A glutamate on one strand of putative pterin-4-alpha-carbinolamine dehydratase stands out at this binding site, because a whole stretch of a nanobody's CDR2 loop hydrogen-bonds to it. Nearby, the target offers aromatic side chains on its strands and acidic ones on its loops.

The target sequence is: MRPEKLDAAAIAEHLHKMEGWVLAEDGGSIWKTFRFKTFAEAFTFMTQCAFAAEKLNHHPEWFNVYNKVDVTLSTHDADGLTELDFKLAAKMDQAAEGRMPDHM

The starting nanobody is: QLQLVESGGGLVQPGGSLRLSCEASGFTVYNLPMYWYRQAPGKQRELVAFISILGYTRYADSVKGRFTISRDNAKNTVYLQMNSLRPEDTAIYYCAKRDLDAEEPKLYWGKGTPVTVSS

Co-folded model of the target and the binder:
């Protein structure tokens, strides 16, 4: 069973509680680039995210190069964003906590 | 060096077709989402089409059913097939990707290719 597509107001409410996630202009996806100190930290982040994604049965489209992980979240069966996208986004933010470089 | 070079623009009559090309160098077009944007004179740049890493596509409402985004890995190129062109499609068309080296979320833009649709 997949969750229902969220409307613009619900999307805005979720994004207000988060940092660094960008809403696509068509409202159909969110994206964020995570940066880490090392490749090992980026890979550990991805491993932790993989377990969260498997538990949710909801998976990102993502790309890793060295210390960077570019993430896009969307629910293709709903042609937009659902609660699962934001649940996974929150898990990804948690997995990144303490692994990313301090600002400056 | 990272580059995005658009081509295939030109002058076309209403109802005509064009295929835009965006040749990439310095990265592989399959590894990141790719975008087509356009900017008409005096207007803000607007999203036209998007293709995800897995090949899922999304389109602006104004072009749905008329435009198709695609990729060719052998040529490292993204295409925009534009059919049933209208005068309001007149714009400079830009290919874009996410700028992974930027500290803030932003896109890396190509040079643009002009498209004019008029009788």
């Amino acid at each position: 069973m997949r969750p229902e597509k969220l409307d613009a107001a619900a999307i805005a409410e979720h994004l207000h509680k988060m940092e660094g996630w960008v809403l696509a202009e068509d409202g159909g996806s969110i994206w964020k680039t995570f940066r880490f100190k090392t490749f090992a930290e980026a890979f550990t982040f991805m491993t932790q995210c993989a377990f969260a994604a498997e538990k949710l049965n909801h998976h990102p489209e993502w790309f890793n190069v060295y210390n960077k992980v570019d993430v896009t979240l969307s629910t293709h069966d709903a042609d937009g964003l659902t609660e699962l996208d934001f649940k996974l986004a929150a898990k990804m933010d948690q997995a990144a906590e303490g692994r990313m470089p301090d600002h400056m | 060096q990272l580059q995005l070079v658009e081509s295939g623009g030109g002058l076309v009559q209403p109802g005509g077709s064009l295929r835009l090309s965006c040749e990439a160098s310095g990265f592989t077009v399959y590894n990141l989402p790719m975008y087509w944007y356009r900017q008409a004179p005096g207007k803000q740049r607007e999203l036209v089409a998007f293709i995800s890493i897995l090949g899922y596509t999304r389109y602006a409402d104004s072009v749905k059913g008329r435009f198709t985004i695609s990729r060719d890995n052998a040529k490292n190129t993204v295409y925009l097939q534009m059919n049933s062109l209208r005068p309001e499609d007149t714009a400079i068309y830009y290919c874009a990707k996410r700028d992974l080296d930027a500290e803030e979320p932003k896109l890396y833009w190509g040079k643009g290719t002009p498209v004019t649709v008029s009788s």

All structures and binding effects described here are computed, not measured. Residues are numbered sequentially along each chain, without an antibody numbering scheme. Every mutation is in the binder, and each trial is compared with the baseline, the best design up to that point.

How would mutating Leu54 to Lys and Arg58 to His change the interaction with the target? It is predicted to weaken it greatly. In the baseline's CDR2, Leu54 rests against target Glu61 and makes a backbone hydrogen bond to it, while Arg58 forms salt bridges with target Asp26 and Asp79. The variant has no reliable bound structure. A shorter, mostly neutral histidine may serve those aspartates poorly, but either mutation could be responsible.

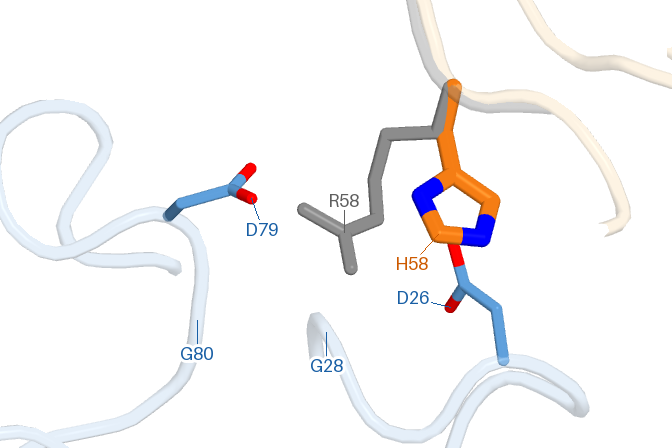
Binder Arg58 to His is overlaid on the baseline pose, with the old side chain gray, the new one orange, and target Asp26, Gly28 and Asp79 blue. Dashes in these pictures mark polar contacts in a single prediction; some don't hold up in repeat predictions, and the text doesn't count them.

Does Arg58 to Thr alone reduce the binder's predicted affinity? Yes, it reduces it sharply. Arginine lies along target Asp26 and Gly28 and brings positive charge to an acidic patch. With threonine, the binder cannot be placed with confidence, probably because this small, neutral side chain lacks both reach and charge.

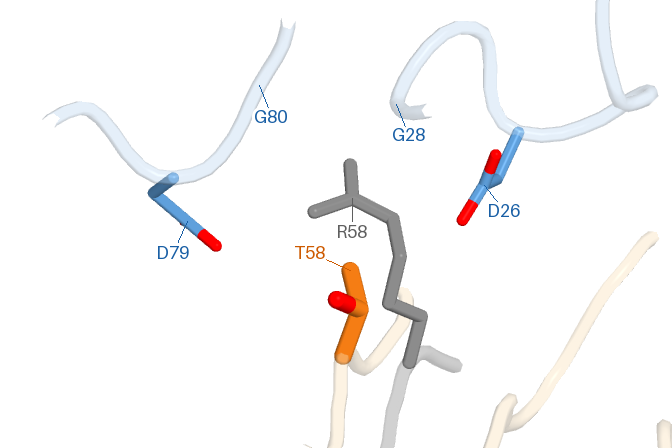
Binder Arg58 to Thr is shown beside target Asp26, Gly28 and Asp79.

Relative to the baseline, is the variant with Arg58 to Tyr and Glu103 to Tyr a tighter or a looser binder? Much looser, by prediction. Binder Glu103, in CDR3, only grazes target Arg35, whereas Arg58 has salt bridges that tyrosine cannot reproduce. No dependable complex emerges, and position 58 is the likelier cause, though this trial does not isolate it.

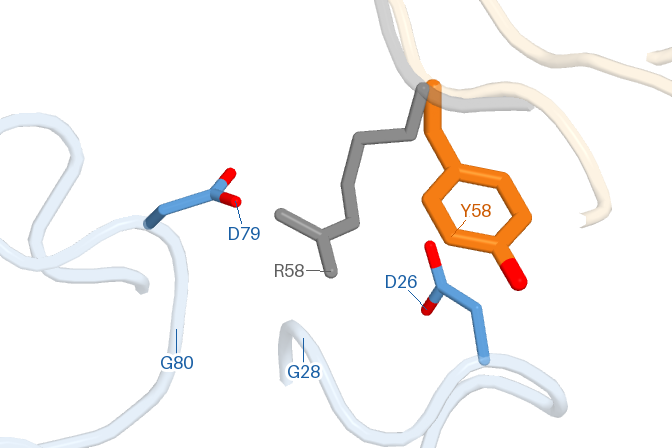
Binder Arg58 to Tyr is overlaid on the baseline pose near target Asp26, Gly28 and Asp79.

What would Lys106 to Ser do to the interaction? It is predicted to strengthen it, and Ser106 joins the baseline. This CDR3 position has only glancing contact with target Trp31 before and after, so the contacts do not explain the gain.

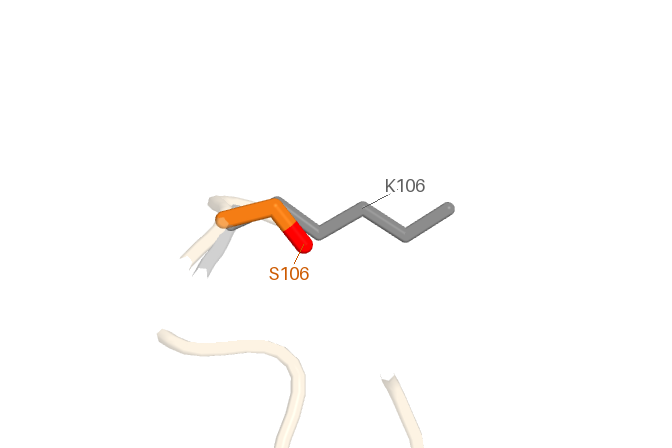
Binder Lys106 to Ser is shown with no target residue close enough to draw.

Does Pro105 to Lys lower the binder's expected affinity? Yes, it lowers it. Proline in CDR3 sits against target Val22 and Trp31. Lysine keeps these partners and also reaches target Gly20, yet wider contact brings no benefit. Proline's compact ring may suit this nonpolar surface better, or hold the loop in shape as a flexible lysine cannot.

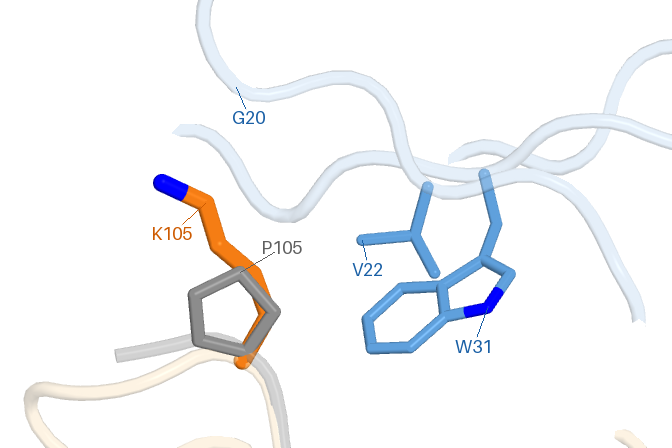
Binder Pro105 to Lys appears with target Gly20, Val22 and Trp31.

Is the Ser106 to Leu variant tighter or looser than the baseline? It is computed to be far looser. Serine merely brushes target Trp31, and the leucine variant yields no trustworthy structure, so no particular contact accounts for the drop. Serine ranks above lysine and leucine well below serine, which suggests that this part of CDR3 prefers a small, polar residue.

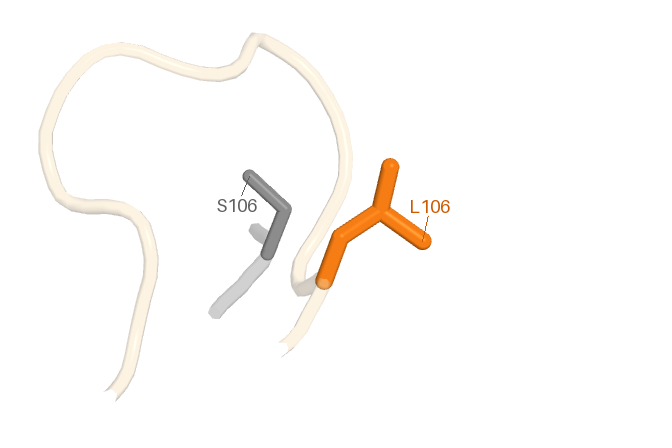
Binder Ser106 to Leu appears without target residues, none being near enough to draw.

How would Tyr30 to Ser together with Leu54 to Ser alter binding? They are predicted to strengthen it, and both enter the baseline. Position 30, in CDR1, has no lasting target contact either way. Ser54 keeps the backbone hydrogen bond to target Glu61 and replaces leucine's packing with a side-chain hydrogen bond, plausibly a better match for a carboxylate. Binder Tyr56 also gains a hydrogen bond to target Asp79, as does binder Arg58 to the backbone of target Asp26. The contacts point toward Ser54, but neither mutation is tested alone.

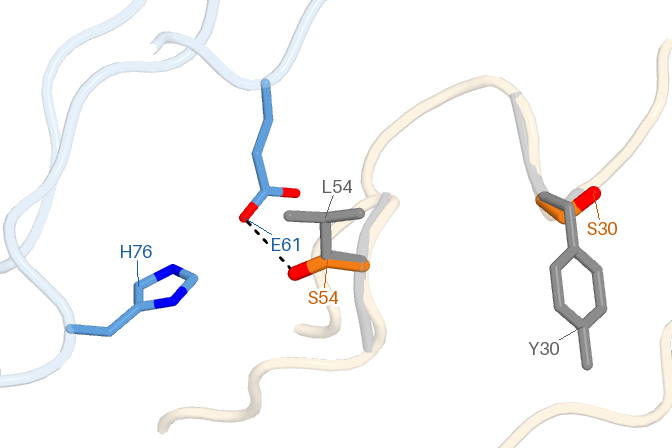
Binder Leu54 to Ser and Tyr30 to Ser are shown with target Glu61 and His76.

Does Arg98 to Gln reduce the modelled affinity? Yes, by a wide margin. From CDR3, arginine leans on target Trp31, forms a salt bridge with target Asp70 and hydrogen-bonds to target Thr72. The variant finds no convincing placement. Glutamine can still make hydrogen bonds, but it has no charge and may be a poorer partner for the tryptophan ring.

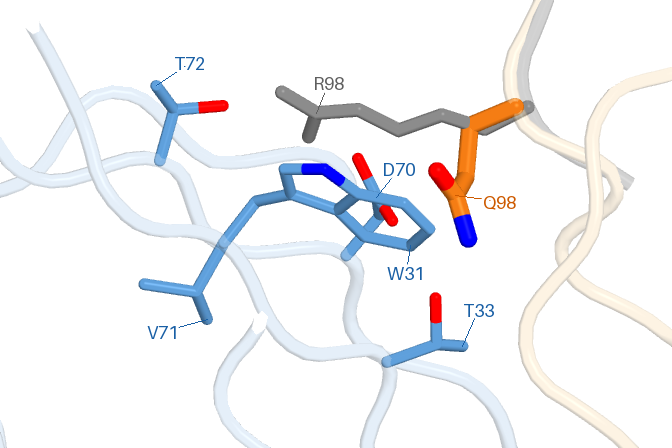
Binder Arg98 to Gln is overlaid on the baseline pose beside target Trp31, Asp70 and Thr72.

Compared with the baseline, do Leu100 to Pro and Ala102 to Tyr give a tighter or a looser binder? A much looser one is predicted. Both CDR3 residues make backbone hydrogen bonds to target Arg35, and Leu100 also nestles against target Phe63 and Asp70. The variant's bound arrangement is uncertain. Proline removes a backbone NH and restricts the loop, while tyrosine adds bulk, so either could disturb this stretch.

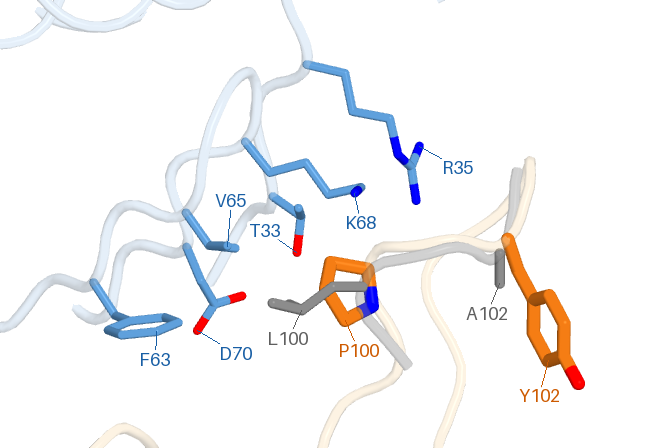
Binder Leu100 to Pro and Ala102 to Tyr are overlaid on the baseline pose near target Arg35, Phe63 and Asp70.

How would Leu32 to Val and Tyr56 to Ser change the interaction? They are expected to weaken it severely. Leu32 in CDR1 touches target Phe63 and Asp70, while Tyr56 in CDR2 lies against target His76 and hydrogen-bonds to target Asp79. Both replacements are shorter and may fail to reach these partners, but no reliable complex is available to show which matters more.

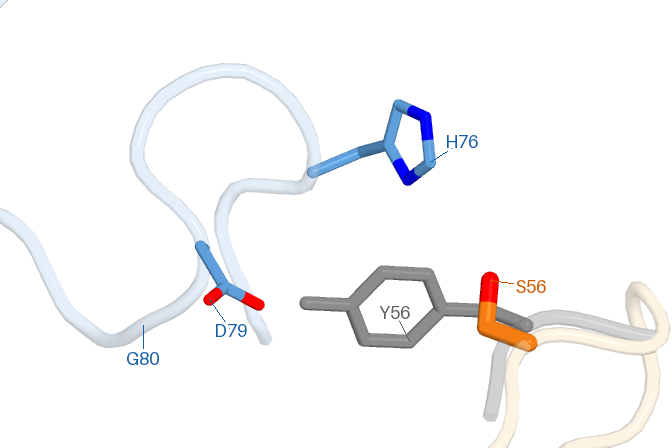
Binder Tyr56 to Ser is shown with target His76, Asp79 and Gly80.

Do Asp99 to Glu and Leu100 to Phe reduce the computed affinity? Yes, they reduce it. Position 99 in CDR3 makes no persistent target contact with either side chain. Phe100 spreads across target Thr33, Val65 and Lys68 as well as Phe63 and Asp70. However, its backbone hydrogen bond to target Arg35 is gone, and binder Leu32 loses contact with target Asp70. The larger ring may shift the loop, although Glu99 could also contribute.

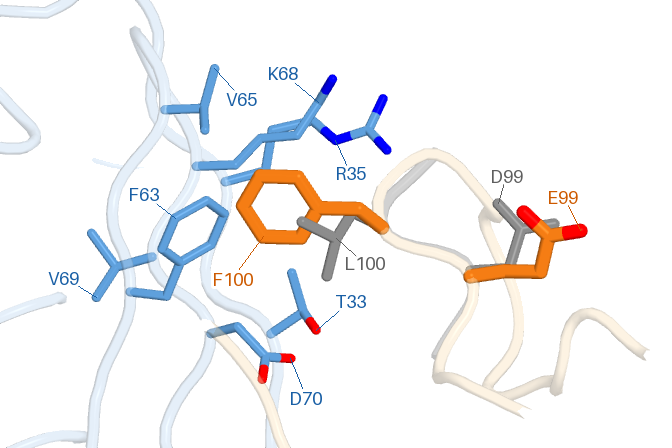
Binder Leu100 to Phe and Asp99 to Glu appear with target Thr33, Arg35, Phe63, Val65, Lys68 and Asp70.

Is a variant carrying only Arg58 to Tyr tighter or looser than the baseline? Far looser, according to the prediction. Arginine here hydrogen-bonds to the backbones of target Asp26 and Asp79 besides pairing with their charges. With tyrosine, no binding mode is assigned confidently. Since a large replacement fares badly just as a small one does, size alone seems no substitute for arginine's charged tip.

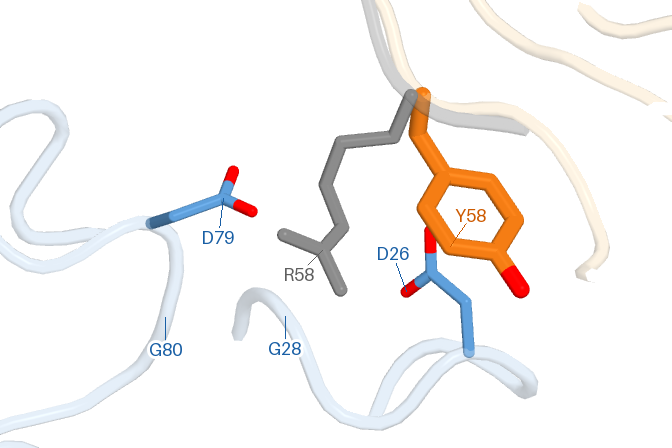
Binder Arg58 to Tyr is laid onto the baseline pose among target Asp26, Gly28, Asp79 and Gly80.

What effect would Tyr56 to Leu and Ala102 to Lys have on binding? They are predicted to weaken it greatly. Leucine lacks the aromatic ring that meets target His76 and the hydroxyl suited to target Asp79. Ala102 bonds to target Arg35 through its backbone, which lysine could in principle also do. That casts suspicion on Leu56, though the variant has no dependable structure to confirm it.

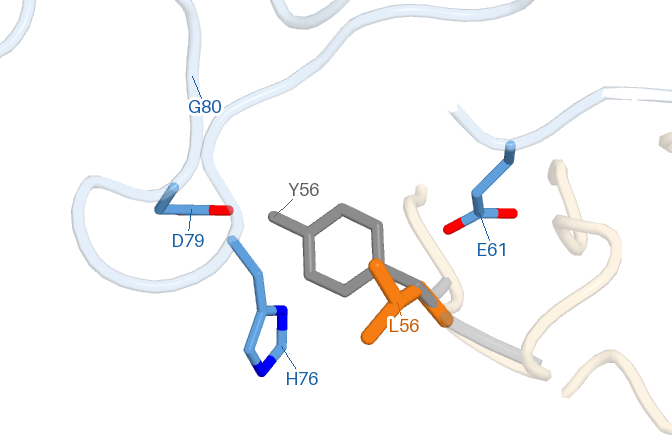
Binder Tyr56 to Leu is shown near target Glu61, His76 and Asp79.

Do Arg58 to Asn and Glu103 to Ala lower the predicted affinity? Yes, steeply. Glu103 only skims target Arg35 and His103, so alanine has little direct contact to give up. Asparagine is polar but short and neutral, and cannot replace arginine's salt bridges. The variant lacks a credible bound position, as with the other replacements of Arg58, although Ala103 may share the blame.

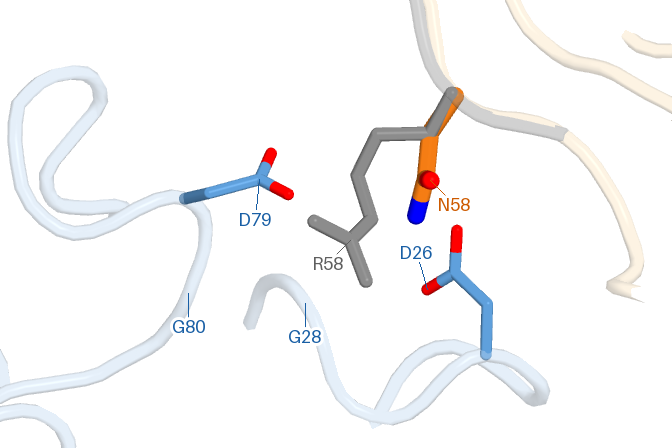
Binder Arg58 to Asn is overlaid on the baseline pose beside target Asp26, Gly28 and Asp79.

Relative to the baseline, is the variant with Tyr56 to Gln and Ala102 to Gln tighter or looser? It is modelled as much looser. Glutamine at 56 might hydrogen-bond to target Asp79, but offers no ring to target His76. The complex is too uncertain to tell whether binder position 102 keeps its bond to target Arg35, so the missing ring is only a plausible cause.

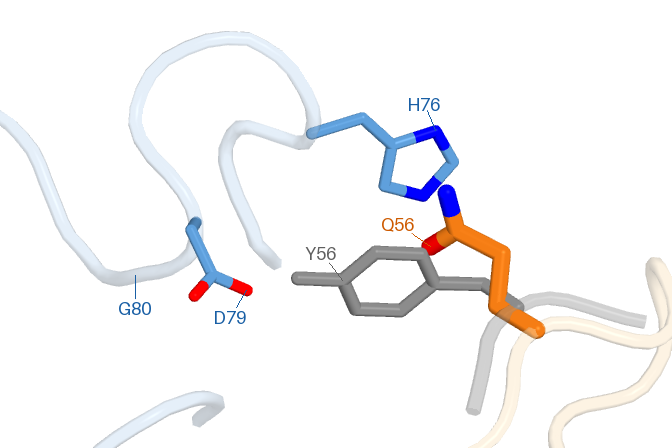
Binder Tyr56 to Gln appears with target His76, Asp79 and Gly80.

How would Arg98 to His and Ala102 to Lys change the interaction? They are predicted to strengthen it, and both are kept. His98 gives up the salt bridge to target Asp70 but packs against that residue, hydrogen-bonds to it and stays on target Trp31. Its flat ring may supply packing that glutamine cannot. Lys102 preserves the backbone bond to target Arg35, which suggests that Leu56 is the liability in their earlier pairing.

Elsewhere, binder Pro33 gains contact with target Thr72, and binder Ile53 settles against target Glu61. Binder Arg58 trades its hydrogen bond to the backbone of target Asp26 for one to target Ser29, while binder Leu47 lets go of target Glu25. Neither mutation can take sole credit.

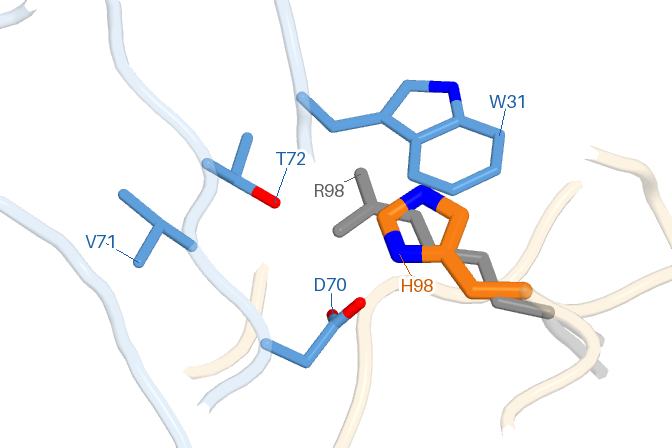
Binder Arg98 to His is shown with target Trp31, Asp70 and Thr72.

The best design overall combines Tyr30 to Ser, Leu54 to Ser, Arg98 to His, Ala102 to Lys and Lys106 to Ser. It is predicted to bind far better than the start, with moderate confidence in the modelled interface.

Its sequence is: QLQLVESGGGLVQPGGSLRLSCEASGFTVSNLPMYWYRQAPGKQRELVAFISISGYTRYADSVKGRFTISRDNAKNTVYLQMNSLRPEDTAIYYCAKHDLDKEEPSLYWGKGTPVTVSS

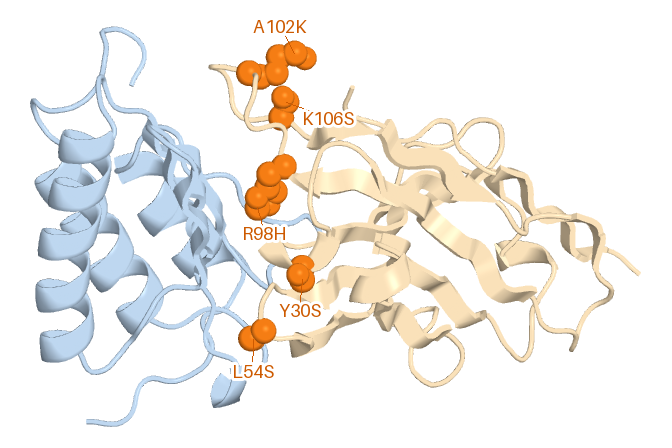
The whole final complex shows the target in pale blue and the binder in pale orange, with side chains that differ from the start as orange spheres.

Against this target, the predictions favor an interface carried mainly by CDR2 and CDR3. In CDR2, they favor arginine at 58, long and positive beside the target's acidic loops. Tyrosine at 56 supplies a ring for target His76 and a hydroxyl for target Asp79, and a small hydrogen-bonding residue at 54 suits target Glu61, though the evidence for both comes from paired mutations.

In CDR3, they favor a flat hydrogen-bond donor at 98, histidine or arginine, against target Trp31 and Asp70. Leucine at 100 joins binder Leu32 on target Phe63, with the binder's backbone at 100 and 102 bonding to target Arg35. Proline fits at 105, against target Val22 and Trp31, and a small polar residue at 106. The predictions argue against replacing binder Arg58 or Tyr56, against glutamine at 98 or leucine at 106, and against larger side chains that touch more of the target at the expense of a backbone hydrogen bond or a well-placed proline.